Mutating a minibinder against TsaE

The target was TsaE, a tRNA threonylcarbamoyladenosine biosynthesis protein from Pseudomonadota: MTTSSNEAAFASKTIFLADEAEQLALAGAVAKHLKTSFVMLLKGDLGAGKTTFARGFIQASGFDGVVKSPTYTLVEPYAISNDRMCYHFDLYRLADPEELEFTGARDYFNESDVCLIEWPEKAEGFLPPADWICEFSYHDGGRDLTILALSDKGRELMLQVFSYG

The starting design was a minibinder of 85 residues: QNLTELKKKFRKLEKEIRKLVREESGESPEFRADAVIALSLLQDFLQNPSKEETQKKLIDFLESAAEDGNSSAKKMLELAKKILQ

Predicted starting complex, target first:
């Protein structure tokens, strides 16, 4: 549903990504332009591209090592360029949203420059305010990525990444 | 040019850019980022082909990237000029 033409153009974007190489390439474009603190919620079915996108972003942001899946550890920290920290959460195994309170996750949210949160619906109501919601869905041999910008920082990043001027 | 012919040219260009993304392994992340953004602009045009603004955005993007000395963006710009002429 559109609201105003300019705000709608910067509030939502859908792009088709034919394969993993294109998912990694988009993650790299995002990493190139992201200079502020930022929270991304990554949604989609198992295998939809969330982890591939997160890995590509972390690597393109300057992490020089092996990106590990946080599915069993809940969170993995990464030191990225310019003395920034990226925290990659995977909440798939979270049984109860209140468990975040006992794990110290709020300290990680406060310490992070960038949060990438897979399966955010598992902790609805317990997460920091999002700048982007990224939803990956299957589309005929590839994936659609729909990005919803929820903040001024989110809309600015969308403009910069997709060359809206 | 009629819209049917222009859409065929845009689909051909899309195919060639996707090929570059797959074949340019070992290129910088910046090259691959430029290519996927060009693909996004092509997809915008194919969804609404009457928008002259979208074609201009693609060419402006490729020209800007080419001026930064990015060899992959220069290659994409040359492909666009050849195909869209």
């Amino acid at each position: 549903m559109t609201t105003s033409s300019n705000e709608a153009a910067f509030a939502s974007k859908t792009i088709f990504l034919a394969d993993e190489a294109e998912q990694l390439a988009l993650a790299g474009a995002v990493a190139k332009h992201l200079k502020t603190s930022f929270v991304m919620l990554l949604k989609g079915d198992l295998g939809a591209g969330k982890t591939t996108f997160a890995r590509g972003f972390i690597q393109a942001s300057g992490f020089d090592g092996v990106v590990k899946s946080p599915t069993y550890t809940l969170v993995e920290p990464y030191a990225i360029s310019n003395d920034r920290m990226c925290y990659h959460f995977d909440l798939y195994r979270l049984a109860d949203p209140e468990e975040l309170e006992f794990t110290g996750a709020r300290d990680y949210f406060n310490e992070s420059d960038v949060c990438l949160i897979e399966w955010p619906e598992k902790a609805e109501g317990f997460l920091p305010p999002a700048d982007w919601i990224c939803e990956f869905s299957y589309h005929d041999g590839g994936r659609d990525l729909t990005i919803l910008a929820l903040s001024d920082k989110g809309r600015e990043l969308m403009l910069q990444v997709f060359s809206y001027g | 040019q009629n819209l049917t012919e222009l859409k065929k040219k845009f689909r051909k260009l899309e195919k060639e850019i996707r090929k570059l993304v797959r074949e340019e392994s070992g290129e910088s992340p910046e090259f691959r980022a430029d290519a996927v953004i060009a693909l996004s602009l092509l997809q915008d045009f194919l969804q609404n082909p009457s928008k002259e603004e979208t074609q201009k955005k693609l060419i402006d993007f490729l020209e800007s990237a080419a001026e930064d000395g990015n060899s992959s963006a220069k290659k994409m710009l040359e492909l666009a000029k050849k195909i869209l002429q």

The site combined helical surface with an exposed strand, and the binder met it mostly through its second helix. Binder A33, V36 and I37 lay against a nonpolar patch formed by target A25, L26, A29, V161 and F162. Farther along, binder S40 and D44 engaged target K13, and binder Q43 hydrogen-bonded to the backbone of target F16. Salt bridges joined binder R18 to target E22 and binder E30 to target K32. All structures and binding outcomes here were computed, and none was measured.

Round 1 introduced V to L at position 21 and A to D at position 33, and the predicted verdict was impaired binding. L21, in the first helix, rested on target E22, which also gained a salt bridge from binder R22. D33 kept alanine's contact with target A29 and added G28. These added contacts did not explain the decline.

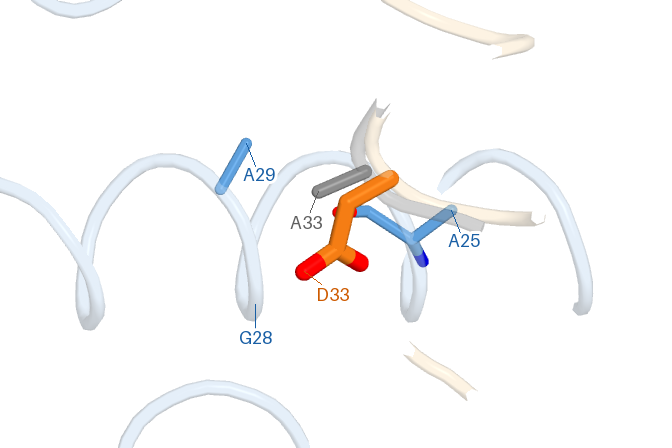
A to D at position 33, with the old side chain gray, the new one orange and target A25, G28 and A29 blue. Here and below, any dashes link polar atoms that lie close in one sampled model; the discussion ignores those that don't recur across predictions.

In round 2, A to K at position 33 strongly disfavored modelled binding. Alanine had sat against target A29, but with lysine the binder could not be placed reliably. Repulsion from the nearby target K32 was a plausible cause.

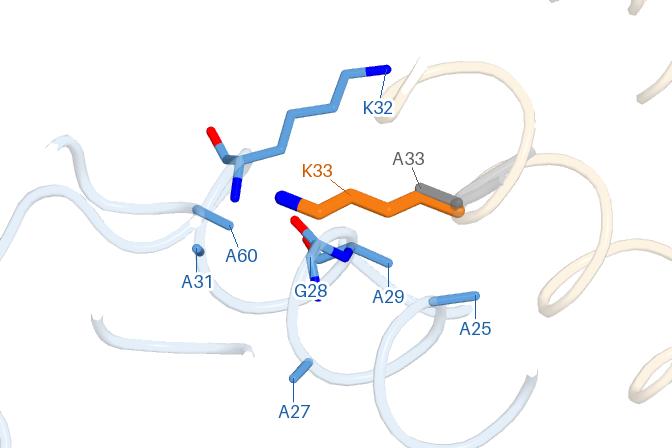
A to K at position 33, overlaid on the earlier pose near target A29 and K32.

After V to L at position 36 in round 3, the computed interface was far less stable. Valine had fitted against target A25 and L26, whereas the leucine variant had no dependable pose. The space between the helices may have been too tight for even one more carbon.

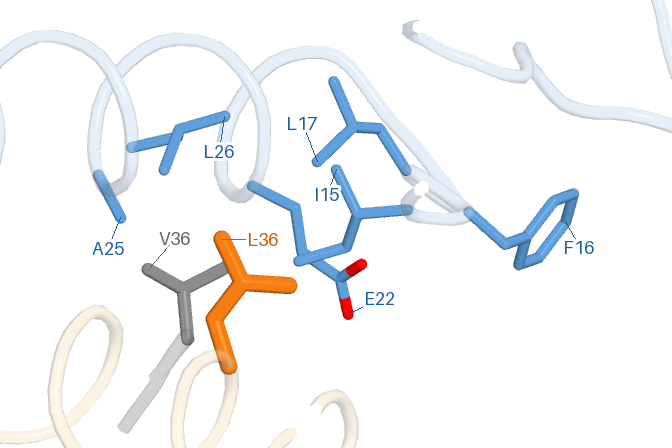
V to L at position 36, near target A25 and L26.

Round 4 combined R to K at position 22, R to F at position 32, A to W at position 33 and V to F at position 36, and predicted binding deteriorated sharply. The arginines had only grazed target D19 and A25, while A33 and V36 had sat directly on the target helix. No convincing complex emerged, perhaps because aromatic rings crowded those close contacts, though no single mutation could be blamed.

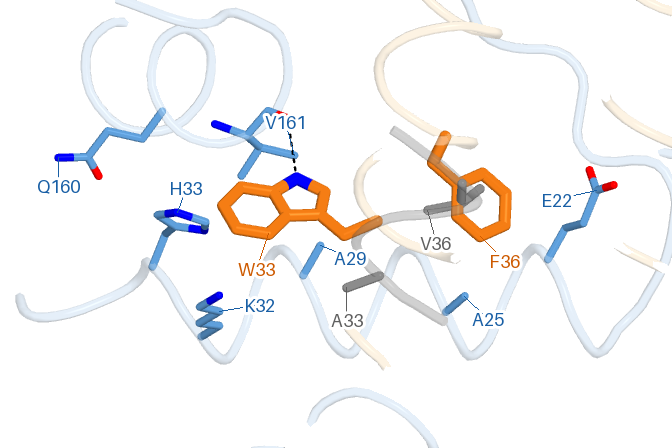
V to F at position 36 and A to W at position 33, near target A25, A29 and K32.

With E to G at position 53 in round 5, the predicted verdict was improvement, and this became the working design. Neither residue at this loop position made a lasting target contact, so the contacts left the gain unexplained. Glycine removed a charge and allowed more backbone freedom, either of which might have acted indirectly.

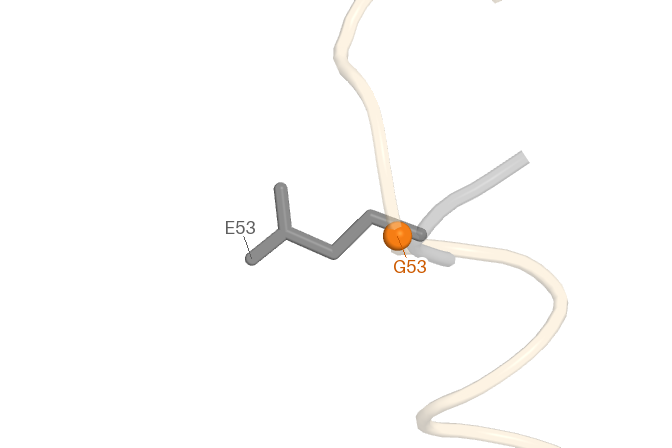
E to G at position 53, with no target residue close enough to draw.

In round 6, R to N at position 22 with Q to F at position 43 heavily disfavored predicted binding and left the pose uncertain. R22 had only brushed target D19, but Q43 had both leaned on target F16 and hydrogen-bonded to its backbone. A phenylalanine side chain cannot make that bond, so it was the likelier culprit.

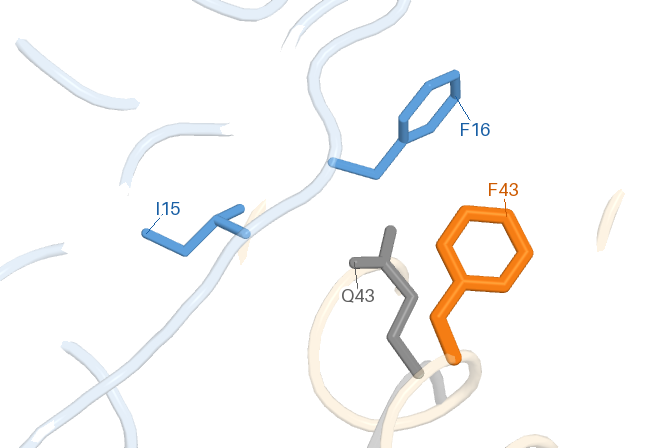
Q to F at position 43, beside target I15 and F16.

After round 7's L to F at position 41 and K to I at position 57, the modelled interface was less stable. Leucine had skimmed target F162, and the new ring pressed on both F162 and Y164. However, position 57 in the third helix lost its faint touch on target Y164, and binder S40 lost its hydrogen bond to target K13. The extra aromatic packing apparently did not compensate.

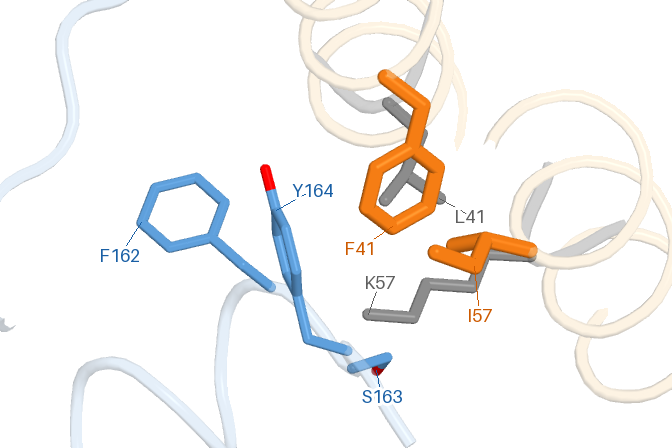
L to F at position 41 and K to I at position 57, near target F162 and Y164.

The takeaway for Q to H at position 43, in round 8, was a steep fall in predicted binding, with no trustworthy pose. Histidine can form hydrogen bonds, but its rigid ring probably could not reproduce glutamine's reach to the backbone of target F16. Polarity alone seemed insufficient here.

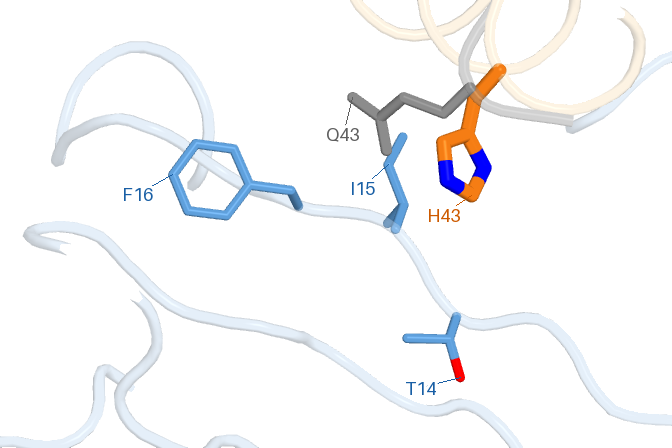
Q to H at position 43, beside target T14, I15 and F16.

Round 9 brought S to T at position 28 and A to E at position 33, and the computed verdict was better binding. Both joined the working design. Loop position 28 made no steady target contact either way, while E33 extended alanine's packing from target A29 to G28. A negative charge may have suited nearby target K32, with glutamate offering more reach than the earlier aspartate, but neither acid was tested alone.

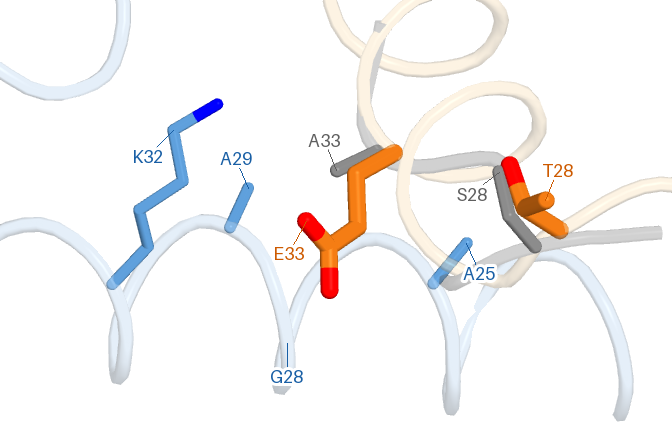
A to E at position 33 and S to T at position 28, with target G28, A29 and K32.

In round 10, S to E at position 40 and D to E at position 44 strongly disfavored modelled binding. S40 had hydrogen-bonded to target K13 and touched F162, while D44 had formed a salt bridge with target K13 and a hydrogen bond with Y164. The variant found no reliable placement, suggesting that the longer side chains did not fit despite their complementary charge.

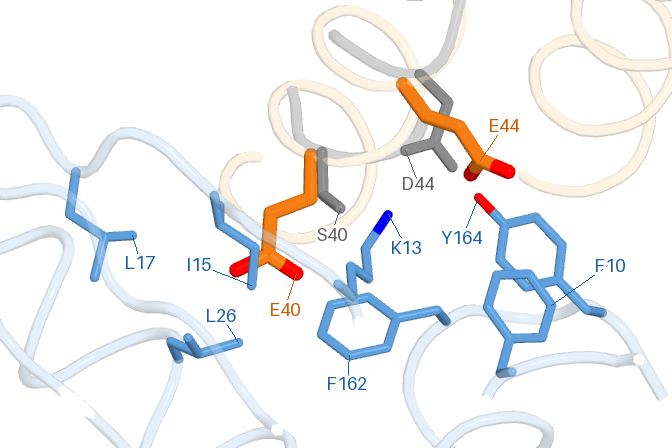
S to E at position 40 and D to E at position 44, overlaid on the earlier pose near target K13, F162 and Y164.

After Q to L at position 47 in round 11, the interface was predicted to be much less stable. Glutamine's glancing contact with target T14 disappeared, as did the hydrogen bond from binder D44 to target Y164. A nonpolar side chain may have been ill suited to the exposed strand, though these small changes hardly explained so large a drop.

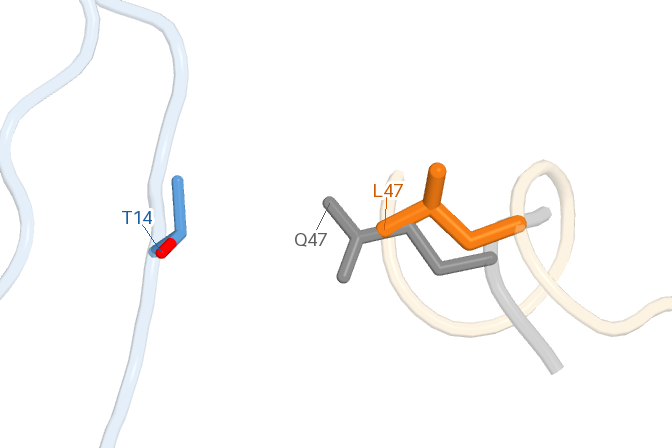
Q to L at position 47, near target T14.

Round 12 paired L to I at position 41 with D to W at position 44, and expected binding deteriorated badly, leaving no clear pose. L41 had rested against target Y164, and D44 had linked target K13 and Y164. Tryptophan added bulk and removed the charge needed for the salt bridge, although isoleucine may have contributed too.

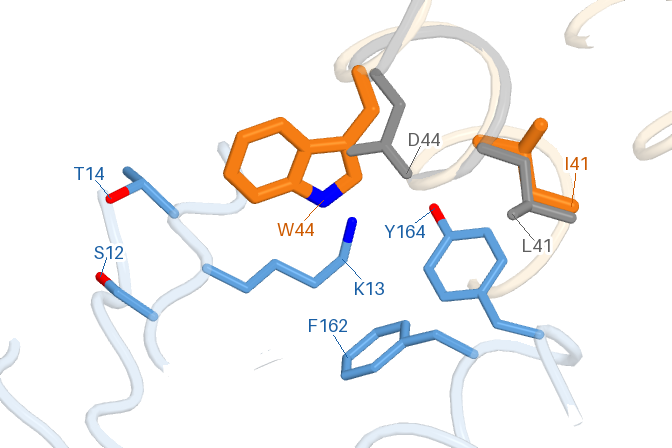
D to W at position 44 and L to I at position 41, overlaid on the earlier pose near target K13 and Y164.

For I to V at position 37 and Q to S at position 43, in round 13, the predicted verdict was severe impairment. Isoleucine had packed against target A29, V161 and F162, whereas valine scarcely reached the first two. Serine lost glutamine's hold on target F16. Both replacements looked too short for their jobs.

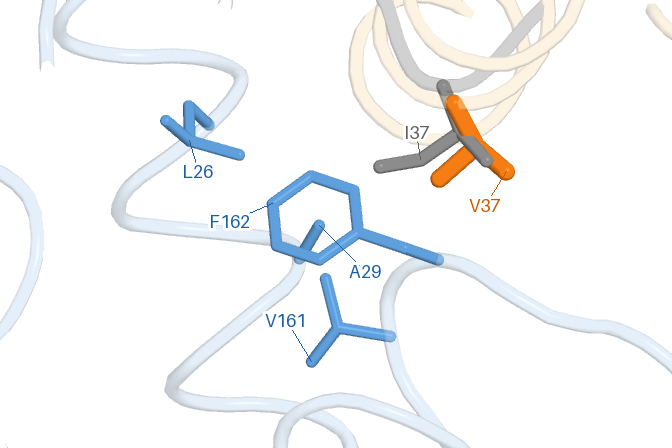
I to V at position 37, near target A29, V161 and F162.

In round 14, R to K at position 22, L to M at position 41, Q to R at position 47 and E to K at position 63 together favored predicted binding, and all four entered the working design. Where glutamine had only brushed target T14, R47 lay against it and hydrogen-bonded to its backbone. Binder E33 also gained a salt bridge with target K32.

Meanwhile, position 41 traded packing on target Y164 for a light touch on F162, and binder D44 lost its bond to target Y164. Positions 22 and 63 had no lasting contacts before or after. The new polar interactions plausibly outweighed the losses, but the credit belonged to the set.

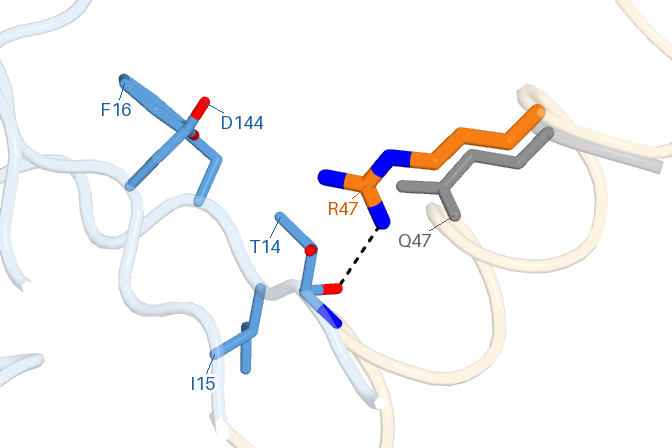
Q to R at position 47, near target T14, I15, F16 and D144.

After round 15's K to R at position 22, T to S at position 28, E to A at position 33 and R to E at position 47, the modelled interface was far less stable. R22 gained a salt bridge with target D19, and position 28 still made no steady contact. But A33 gave up target G28 and K32, E47 lost target T14, and binder I37 slipped off target A29. Loosening both ends of the helix probably cost more than the new bridge returned.

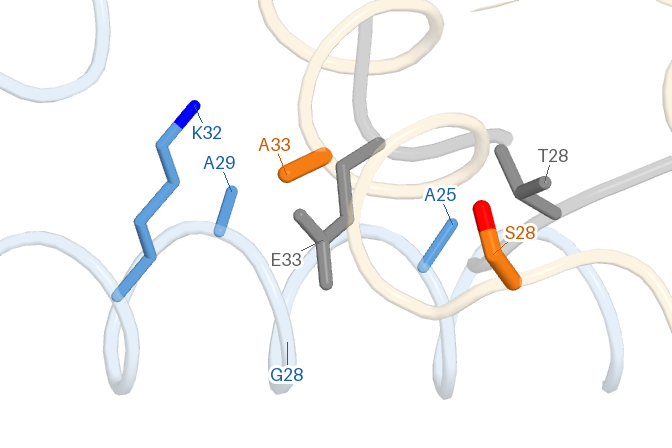
E to A at position 33 and T to S at position 28, with target G28, A29 and K32.

Round 16 tried G to D at position 26 and L to I at position 46, and predicted binding held about steady. Neither the loop position nor the helix position engaged the target consistently, before or after. Binder I37 picked up a contact with target V161, but the working design stayed unchanged.

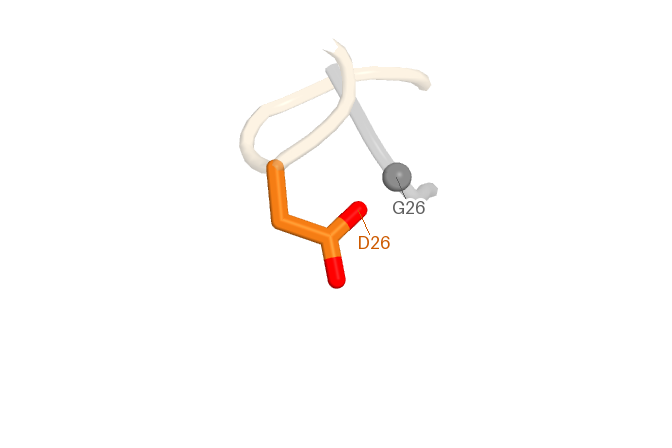
G to D at position 26, with the old binder overlaid on the new pose and no target residue close enough to draw.

With V to Q at position 36 and F to W at position 61 in round 17, the computed verdict was much poorer binding, without a credible pose. V36 had nestled against target A25 and L26, and F61 in the third helix against target Y164. Glutamine was larger and polar, so the result fitted a tight nonpolar space at position 36, though the bigger ring could also have interfered.

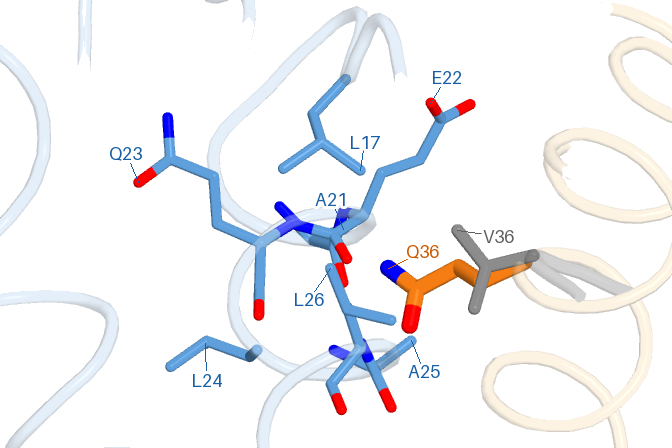
V to Q at position 36, overlaid on the earlier pose near target A25 and L26.

The best design was the one from round 14, which also carried the mutations of rounds 5 and 9. It had a confidently modelled interface and was predicted to bind far better than the start: QNLTELKKKFRKLEKEIRKLVKEESGETPEFREDAVIALSMLQDFLRNPSKEGTQKKLIDFLKSAAEDGNSSAKKMLELAKKILQ

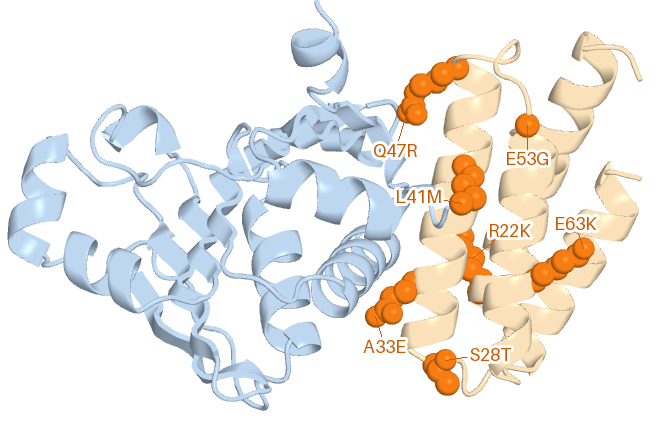
The final complex, with the target pale blue, the binder pale orange and side chains that differ from the start as orange spheres.

The predictions favored a second helix with a closely fitted center: valine at 36 against target A25 and L26, isoleucine at 37 against target A29 and F162, and a small serine at 40 against target I15 and F162. Along the strand, they favored long hydrogen-bonding side chains, with binder Q43 and R47 reaching the backbones of target F16 and T14. Complementary charges surrounded this center, pairing binder R18, E33 and D44 with target E22, K32 and K13 respectively, while binder F61 covered target Y164.

The clearest things to avoid, each tested alone, were lysine at 33, leucine at 36, histidine at 43 and leucine at 47. Combined mutations also argued, less directly, against enlarging positions 40 and 44 or shortening 37 and 43. Overall, the predictions favored keeping the snug center intact and matching the target's charges and exposed backbone at its edges.